# Designing a minibinder against Cas2

A phenylalanine sits among lysines, arginines and glutamate on a helical face of the CRISPR-associated endoribonuclease Cas2 from Verrucomicrobiota. That face is the site for a 92-residue minibinder. Every structure and outcome here is computed, and none has been checked by experiment.

The target sequence, possibly one domain of the protein: MLVMLAYDTPEQKNQNFLRKEFERMGGVRVQYSIYLYSGEPHECERVIRYMQRVAKGIPGDIRLLPMEDSTWAAQIIITECAENTQRVAELKEFVKVW

The starting binder: SAVDAMKEKLRAFLEAMQGGKWLSYDELAEILSEVAEEVVEEDEEEDEAEDTAVGAFAFLIQYLYSSDDSDDDELISLIREALEKIEEAENQ

In silico complex, binder last:
Amino acid sequence: MLVMLAYDTPEQKNQNFLRKEFERMGGVRVQYSIYLYSGEPHECERVIRYMQRVAKGIPGDIRLLPMEDSTWAAQIIITECAENTQRVAELKEFVKVW
Amino acid sequence: SAVDAMKEKLRAFLEAMQGGKWLSYDELAEILSEVAEEVVEEDEEEDEAEDTAVGAFAFLIQYLYSSDDSDDDELISLIREALEKIEEAENQ
């Protein structure tokens, strides 16, 4: 199971908070302001619960999208940055162990 | 209790800072984040004191992540304010 974080917040301190907290829990950057976490359903629920409670009241748009691995695999990539692709590939290898 | 553990962590930070700070603000934020995450995971019933404590931790973590010119006196004051808010919520 995957959780995608997407944010558009007005202040860099809020962006740093969201990024650092999501990365601390095991999220990786897909592209600017888009992060991905991979885990078992209960781990994804835990990530969602935590982020909801600690990001409460931060202005702007902050979204968490839970999805199946098959949904992510169906994405259409028009262009990509090799560095970002490698980070996501490493996350998928970690998921295989689950 | 989860709230008692959070208050104890804040008091430990105050004591360590009075004896000379040896951790970076990012390292302090990480410690607070790990405590808050455990509390949120273990909490099956929310109460006002616990919600206040998690909110106070989130605020301190935001401060620690964003502070480029850190003022230890300001951080000490913010930690004391967090403790006061948590204790007020417990007494309601």

Substitutions are always in the binder, and each round builds on the best design so far.

## Round 1: Glu37 to Tyr and Ser66 to Trp

Glu37 forms a salt bridge with the target's Arg24 and rests against its Met25 and Tyr50, while Ser66 grazes its Lys13. If both were replaced, would binding suffer?

Yes, predicted binding suffers badly, and the pair is dropped. No reliable binding arrangement emerges. Tyrosine gives up the charge that complements Arg24 and tryptophan adds considerable bulk, so either could be responsible.

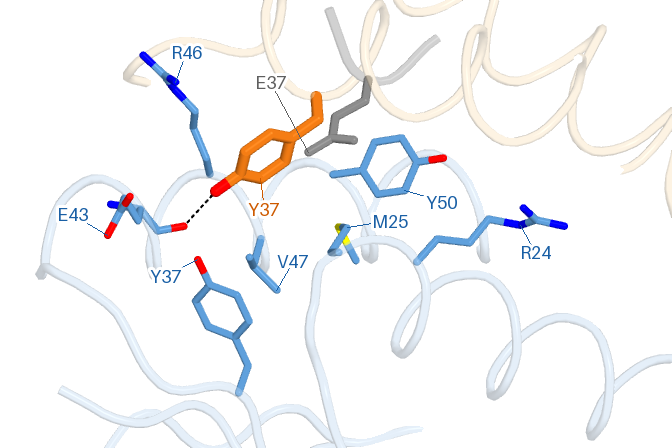
Glu37 to Tyr near the target's Arg24, Met25 and Tyr50, with the old side chain gray, the new one orange and target residues blue. These views use one predicted model apiece and draw its polar contacts as dashes; the text goes by what most predictions agree on, which may be fewer bonds.

## Round 2: Ser33 to Tyr and Ile61 to Trp

Ser33 hydrogen-bonds to the target's Glu21 and touches its Arg24, and Ile61 leans on its Phe17. Can I order these substitutions without worrying about losing binding?

No, binding is predicted to drop sharply, so neither is kept. The binder's placement becomes uncertain. Large aromatic rings may not fit where smaller side chains already reach the target.

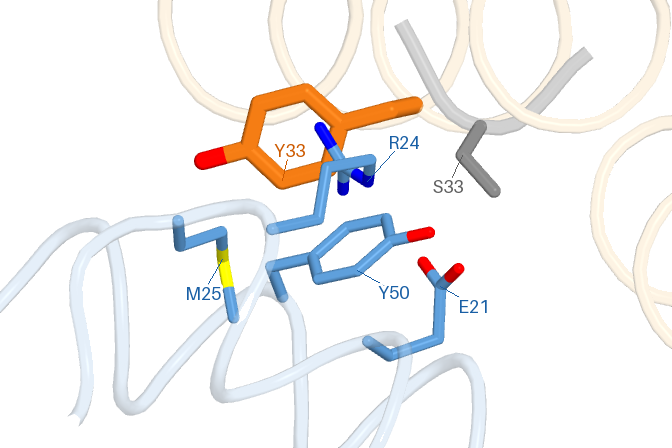
Ser33 to Tyr, laid onto the earlier design's pose, with the target's Glu21, Arg24, Met25 and Tyr50.

## Round 3: Ala36 to Leu and Ile61 to Asn

Ala36 only brushes the target's Tyr50, while Ile61 meets its Phe17. What is the verdict on this pair?

Detrimental, by prediction, and it is set aside. The model finds no dependable fit. Polar asparagine is probably a poorer partner for the phenylalanine ring, though leucine might also crowd Tyr50.

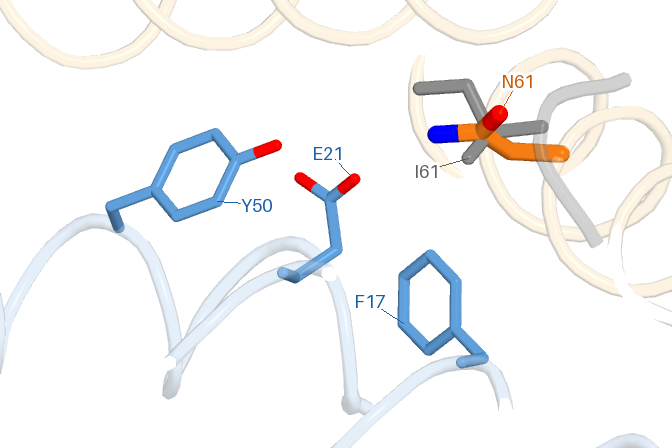
Ile61 to Asn with the target's Phe17, Glu21 and Tyr50.

## Round 4: Asp26 to Glu and Val54 to Ser

The binder's Asp26 pairs its charge with the target's Lys20, and the binder's Val54 lies against the target's Arg53. Are these substitutions harmful or helpful to the complex?

Very harmful in the prediction, and both are discarded. No trustworthy complex results. Glutamate keeps the charge but lengthens the reach, while serine removes nonpolar surface that may support the arginine's long side chain.

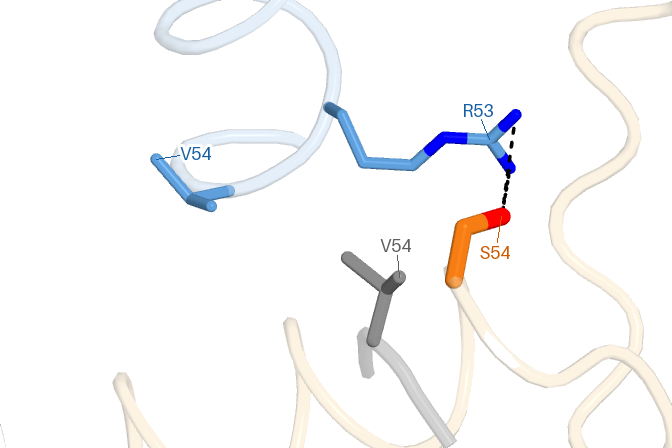
The binder's Val54 to Ser beside the target's Arg53 and Val54.

## Round 5: Glu41 to Arg and Tyr65 to Ser

Glu41 touches the target's Arg46. Tyr65 spans the target's Phe17, Lys20 and Glu21, hydrogen-bonding to the last. How does this variant compare with the best design so far?

It is predicted to underperform and is not kept. Its position on the target is unresolved. The new arginine could repel Arg46, and serine is too short to cover the surface that tyrosine does.

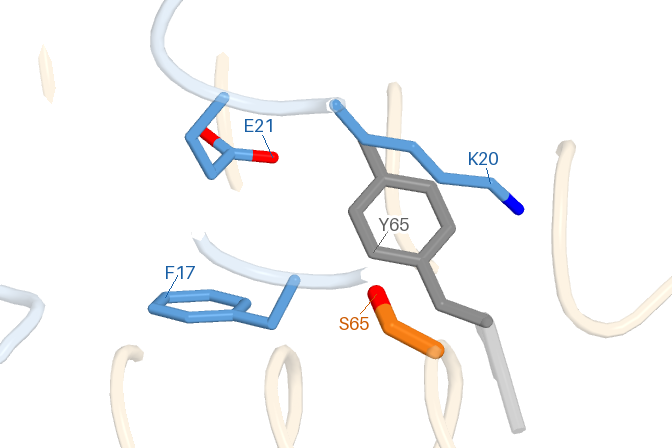
Tyr65 to Ser with the target's Phe17, Lys20 and Glu21.

## Round 6: Ser33 to Ile

Ser33 sits against the target's Arg24 and offers its hydroxyl to the target's Glu21. If it became isoleucine, would binding suffer?

Yes, the predicted loss is large, and serine stays. The binder no longer settles convincingly on the target. This substitution stands alone, so position 33 is clearly sensitive. Together with the tyrosine variant, it suggests little room for bulk.

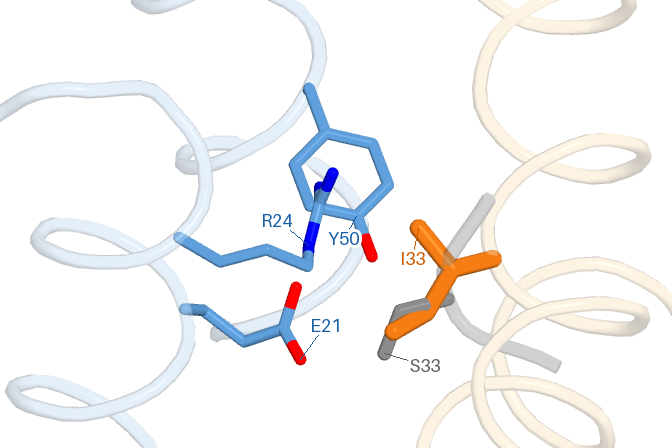
Ser33 to Ile with the target's Glu21, Arg24 and Tyr50.

## Round 7: Val54 to Ile and Asp68 to Pro

The binder's Val54 contacts the target's Arg53, while Asp68 lies in a loop with no lasting target contact. Can I order this variant without risking binding?

No, binding is expected to fall steeply, and the pair is dropped. No reliable placement is found, and the contacts do not explain why. Isoleucine adds only one carbon, while proline could constrain the loop.

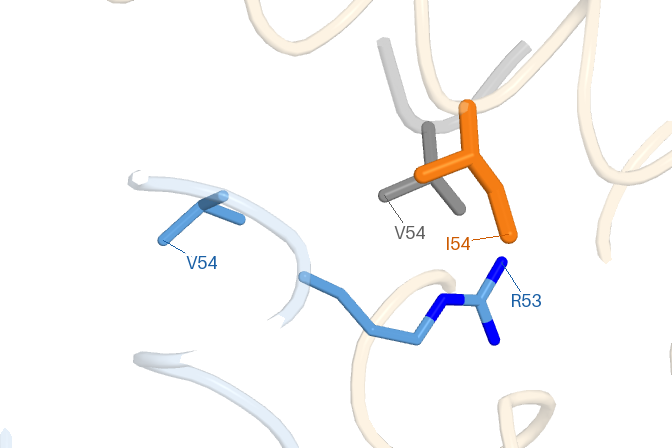
The binder's Val54 to Ile, laid onto the earlier design's pose, with the target's Arg53 and Val54.

## Round 8: Val54 to Asp and Ala58 to Ile

The binder's Val54 rests on the target's Arg53, and its Ala58 meets the target's own Val54. What is the verdict here?

Strongly detrimental, as computed, so the starting design remains in place. The binding geometry is uncertain. Aspartate might be expected to attract Arg53, but it sacrifices a nonpolar contact. Isoleucine, which branches close to the backbone, may also fit awkwardly.

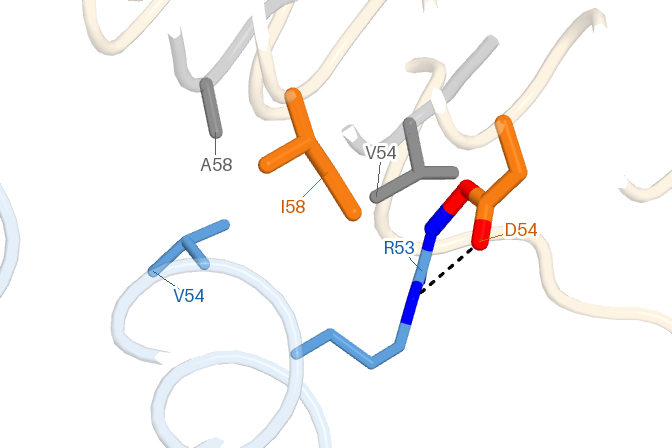
The binder's Val54 to Asp and Ala58 to Ile with the target's Arg53 and Val54.

## Round 9: Ser33 to Gly

Ser33 provides a hydrogen bond to the target's Glu21 and a contact with its Arg24. Is removing the side chain harmful or helpful?

Helpful, according to the prediction, and this becomes the best design so far. The Gly33 backbone hydrogen-bonds to Arg24. Elsewhere, the binder's Glu30 reaches Arg24, its Ile61 meets Glu21 and its Gln62 hydrogen-bonds to the target's Asn14, although its Glu46 loses the target's Arg53.

Glycine usually destabilizes a helix, but here it may let the binder sit closer. That would also explain why the tyrosine and isoleucine variants fare poorly.

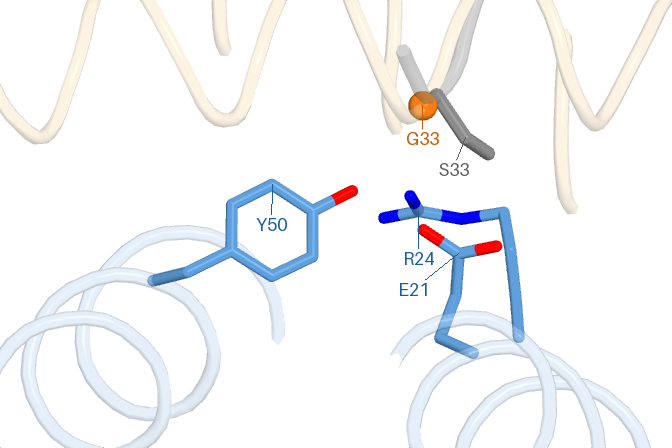
Ser33 to Gly with the target's Glu21, Arg24 and Tyr50.

## Round 10: Glu30 to Asp and Tyr65 to Lys

Glu30 now touches the target's Arg24, and Tyr65 still covers its Phe17, Lys20 and Glu21. How does this pair compare with the best design so far?

It is predicted to underperform by a wide margin and is discarded. No dependable complex appears. Aspartate may fall short of Arg24, while lysine replaces a broad ring with a positive charge near Lys20.

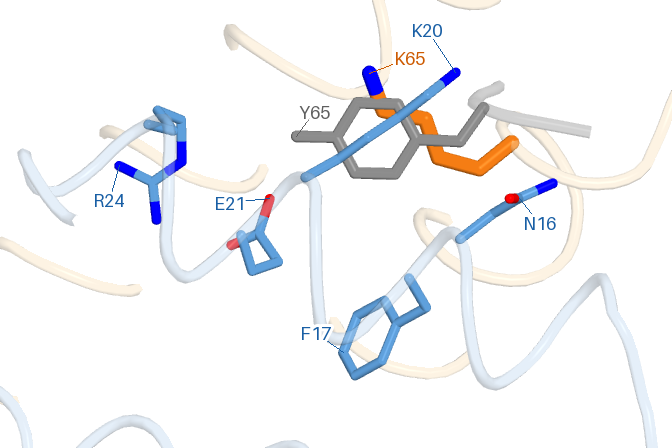
Tyr65 to Lys with the target's Phe17, Lys20, Glu21 and nearby residues.

## Round 11: Glu34 to Arg and Gly55 to Glu

Glu34 makes only glancing contact with the target's Arg24, and Gly55 has no consistent partner on the target. If both were replaced, would binding suffer?

No, predicted binding actually improves, and both are carried forward. The contacts do not explain the gain: Arg34 brings a like charge near Arg24, and Glu55 still has no regular target contact. Replacing glycine might steady the binder's third helix, but neither substitution is tested alone.

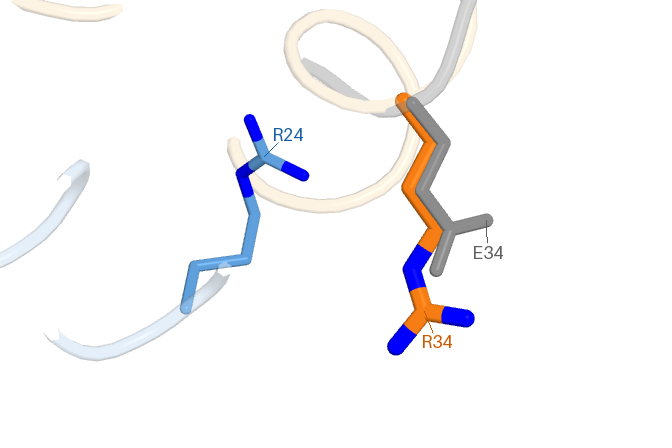
Glu34 to Arg beside the target's Arg24.

## Round 12: Glu50 to Trp and Tyr65 to Val

The binder's Glu50 forms a salt bridge with the target's Arg53, while Tyr65 lies across the target's Phe17, Lys20 and Glu21 and hydrogen-bonds to Glu21. Can I order this pair without losing binding?

No, a large drop is predicted, and neither is kept. Trp50 only skims Arg53. Val65 touches the target's Asn16, Phe17 and Lys20 but misses Glu21. Losing the salt bridge and the tyrosine's reach could both contribute.

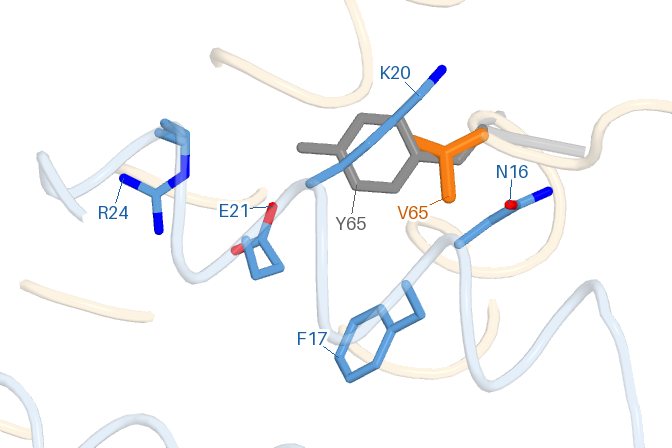
Tyr65 to Val with the target's Asn16, Phe17, Lys20 and Glu21.

## Round 13: Ala58 to Leu and Ser66 to Asn

Ala58 now touches the target's Phe17 and Val54, while Ser66 just reaches its Lys13. What is the verdict on these substitutions?

Beneficial, by prediction, and both join the best design so far. Leu58 keeps alanine's partners and adds the target's Tyr50 and Arg53. Asn66 rests against Lys13 and hydrogen-bonds to its backbone and to the target's Asn16. The binder's Ala36 also settles against Tyr50, while its Glu50 loses the Arg53 salt bridge and its Gln62 leaves Lys13.

Leucine plausibly fills a nonpolar hollow while asparagine secures the polar edge, but their contributions cannot be separated. The earlier Ile58 differs in shape and came with Asp54, so its result need not mean that space is lacking.

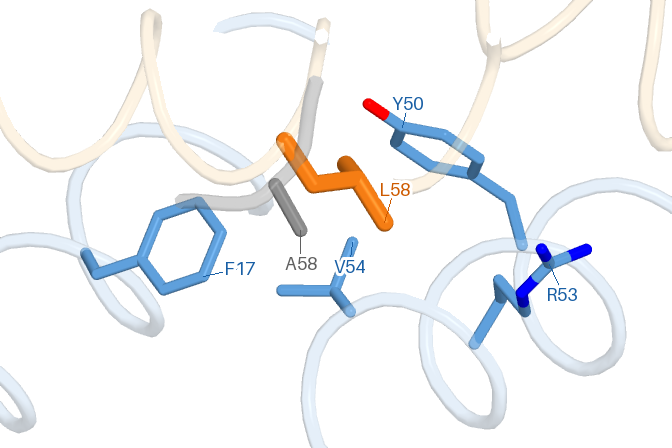
Ala58 to Leu among the target's Phe17, Tyr50, Arg53 and Val54.

## Round 14: Tyr65 to Leu and Asn66 to Leu

Tyr65 contacts the target's Phe17, Lys20 and Glu21, and Asn66 hydrogen-bonds to its Asn16 and Lys13 backbone. Is a pair of leucines harmful or helpful?

Very harmful, as modelled, and both are dropped. Leu65 keeps Phe17 and Glu21 but loses Lys20. Leu66 touches Lys13 and Phe17 without hydrogen bonding.

The binder appears to shift. Its Ile61 gains the target's Val54, and its Gln62 bonds to the target backbone at Val54 and Lys56. Meanwhile, its Gly33 loses the target's Arg24, and its Ala36 and Val40 leave the target's Tyr50. The replaced polar groups may help hold the binder in register.

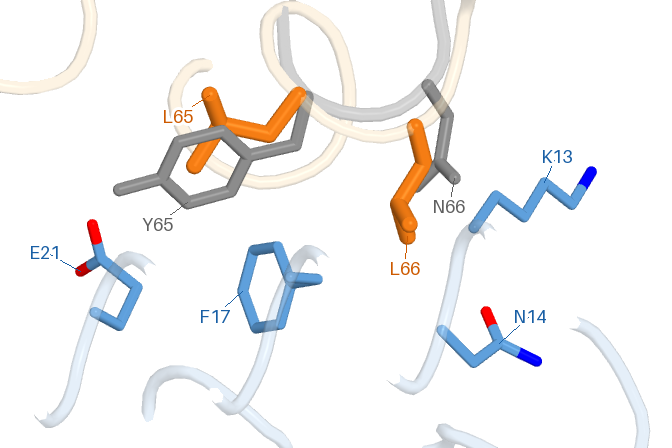
Tyr65 to Leu and Asn66 to Leu, with the old binder laid onto the new pose, near the target's Lys13, Asn14, Phe17 and Glu21.

## Round 15: Ile61 to Lys

Ile61 nestles against the target's Phe17 and Glu21. How does lysine here compare with the best design so far?

It is predicted to fall far short, so isoleucine stays. Lys61 keeps both neighbors and forms a salt bridge with Glu21, but its charge lies close to the target's Arg24. The binder's Glu55 gains a salt bridge with the target's Lys56, while its Asp26 loses the target's Lys20 and its Glu30 and Gly33 lose Arg24.

The new charge pairs seem to cost more than they bring. Along with the tryptophan and asparagine variants, this suggests a preference for a medium-sized nonpolar residue.

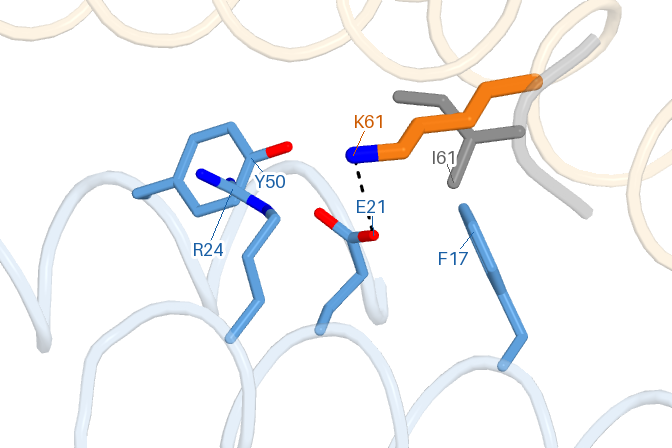
Ile61 to Lys with the target's Phe17, Glu21, Arg24 and Tyr50.

## Round 16: Ala36 to Phe and Glu41 to Gln

Ala36 sits against the target's Tyr50, and Glu41 now forms a salt bridge with its Arg46. If both were replaced, would binding suffer?

Yes, predicted binding suffers greatly, and the pair is discarded. Phe36 still touches Tyr50. Gln41 stays against Arg46 and gains a backbone hydrogen bond with the target's Arg49, but the salt bridge is gone. The binder's Leu58 also loses the target's Phe17, Tyr50 and Arg53. The larger ring may wedge the surfaces apart, though the lost charge could matter too.

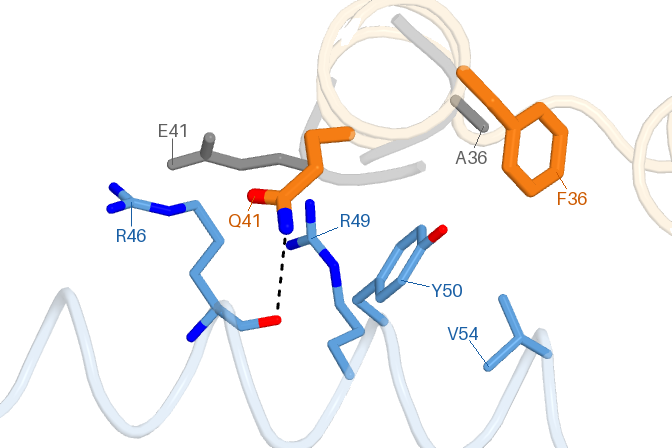
Ala36 to Phe and Glu41 to Gln with the target's Arg46, Arg49, Tyr50 and Val54.

## Round 17: Asp51 to Asn

Asp51 engages the target's Arg53 through a salt bridge and a backbone hydrogen bond. Can I order the asparagine variant without worrying about binding?

Yes, binding is expected to hold roughly steady, though with no gain aspartate is retained. Asn51 only brushes Arg53, so these polar contacts apparently add little.

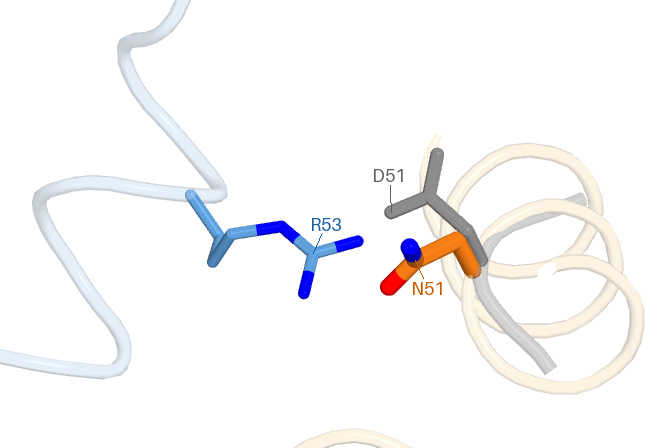
Asp51 to Asn beside the target's Arg53.

## The final design

The best design overall comes from round 13 and carries Ser33 to Gly, Glu34 to Arg, Gly55 to Glu, Ala58 to Leu and Ser66 to Asn. Its interface is modelled with confidence, and its predicted binding is far better than the starting binder's.

The final sequence: SAVDAMKEKLRAFLEAMQGGKWLSYDELAEILGRVAEEVVEEDEEEDEAEDTAVEAFLFLIQYLYNSDDSDDDELISLIREALEKIEEAENQ

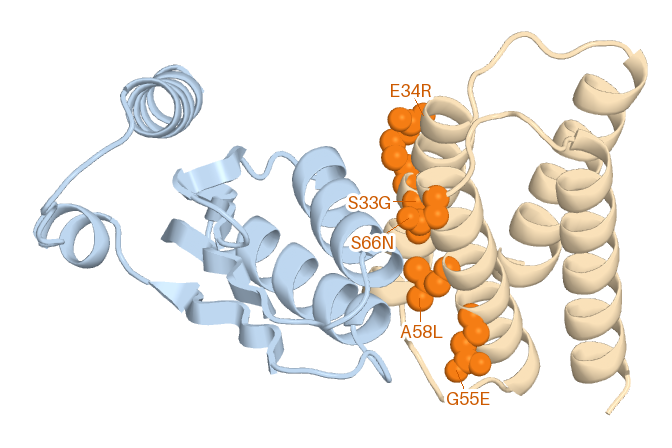
The whole final complex, with the target pale blue, the binder pale orange and side chains that differ from the start as orange spheres.

## What this target wants from a binder

The predictions favor a nonpolar center on the binder's third helix. Leu58 and Ile61 meet the target's Phe17, with Leu58 extending to its Tyr50, Arg53 and Val54, and the binder's Val54 supports Arg53. Tyr65 spreads across the target's Phe17, Lys20 and Glu21, while the amides of Gln62 and Asn66 hydrogen-bond along the target's Lys13, Asn14 and Asn16.

On the second helix, they favor glycine at 33 against the target's Arg24, and alanine at 36 with valine at 40 against its Tyr50. Acidic binder residues complement the surrounding charges: Asp26 pairs with the target's Lys20, Glu37 with its Arg24 and Arg46, Glu41 with Arg46, and the loop's Asp43 with its Arg49. The charge on Asp51 appears dispensable.

The clearest things to avoid are bulk at binder position 33 and lysine at 61. Enlarging Ala36, removing the charge of Glu37 or Glu41, and replacing Val54 or Tyr65 also accompany predicted losses, though always alongside another substitution. Overall, the predictions favor a close fit, and a new salt bridge is a poor trade when it disturbs the neighboring contacts.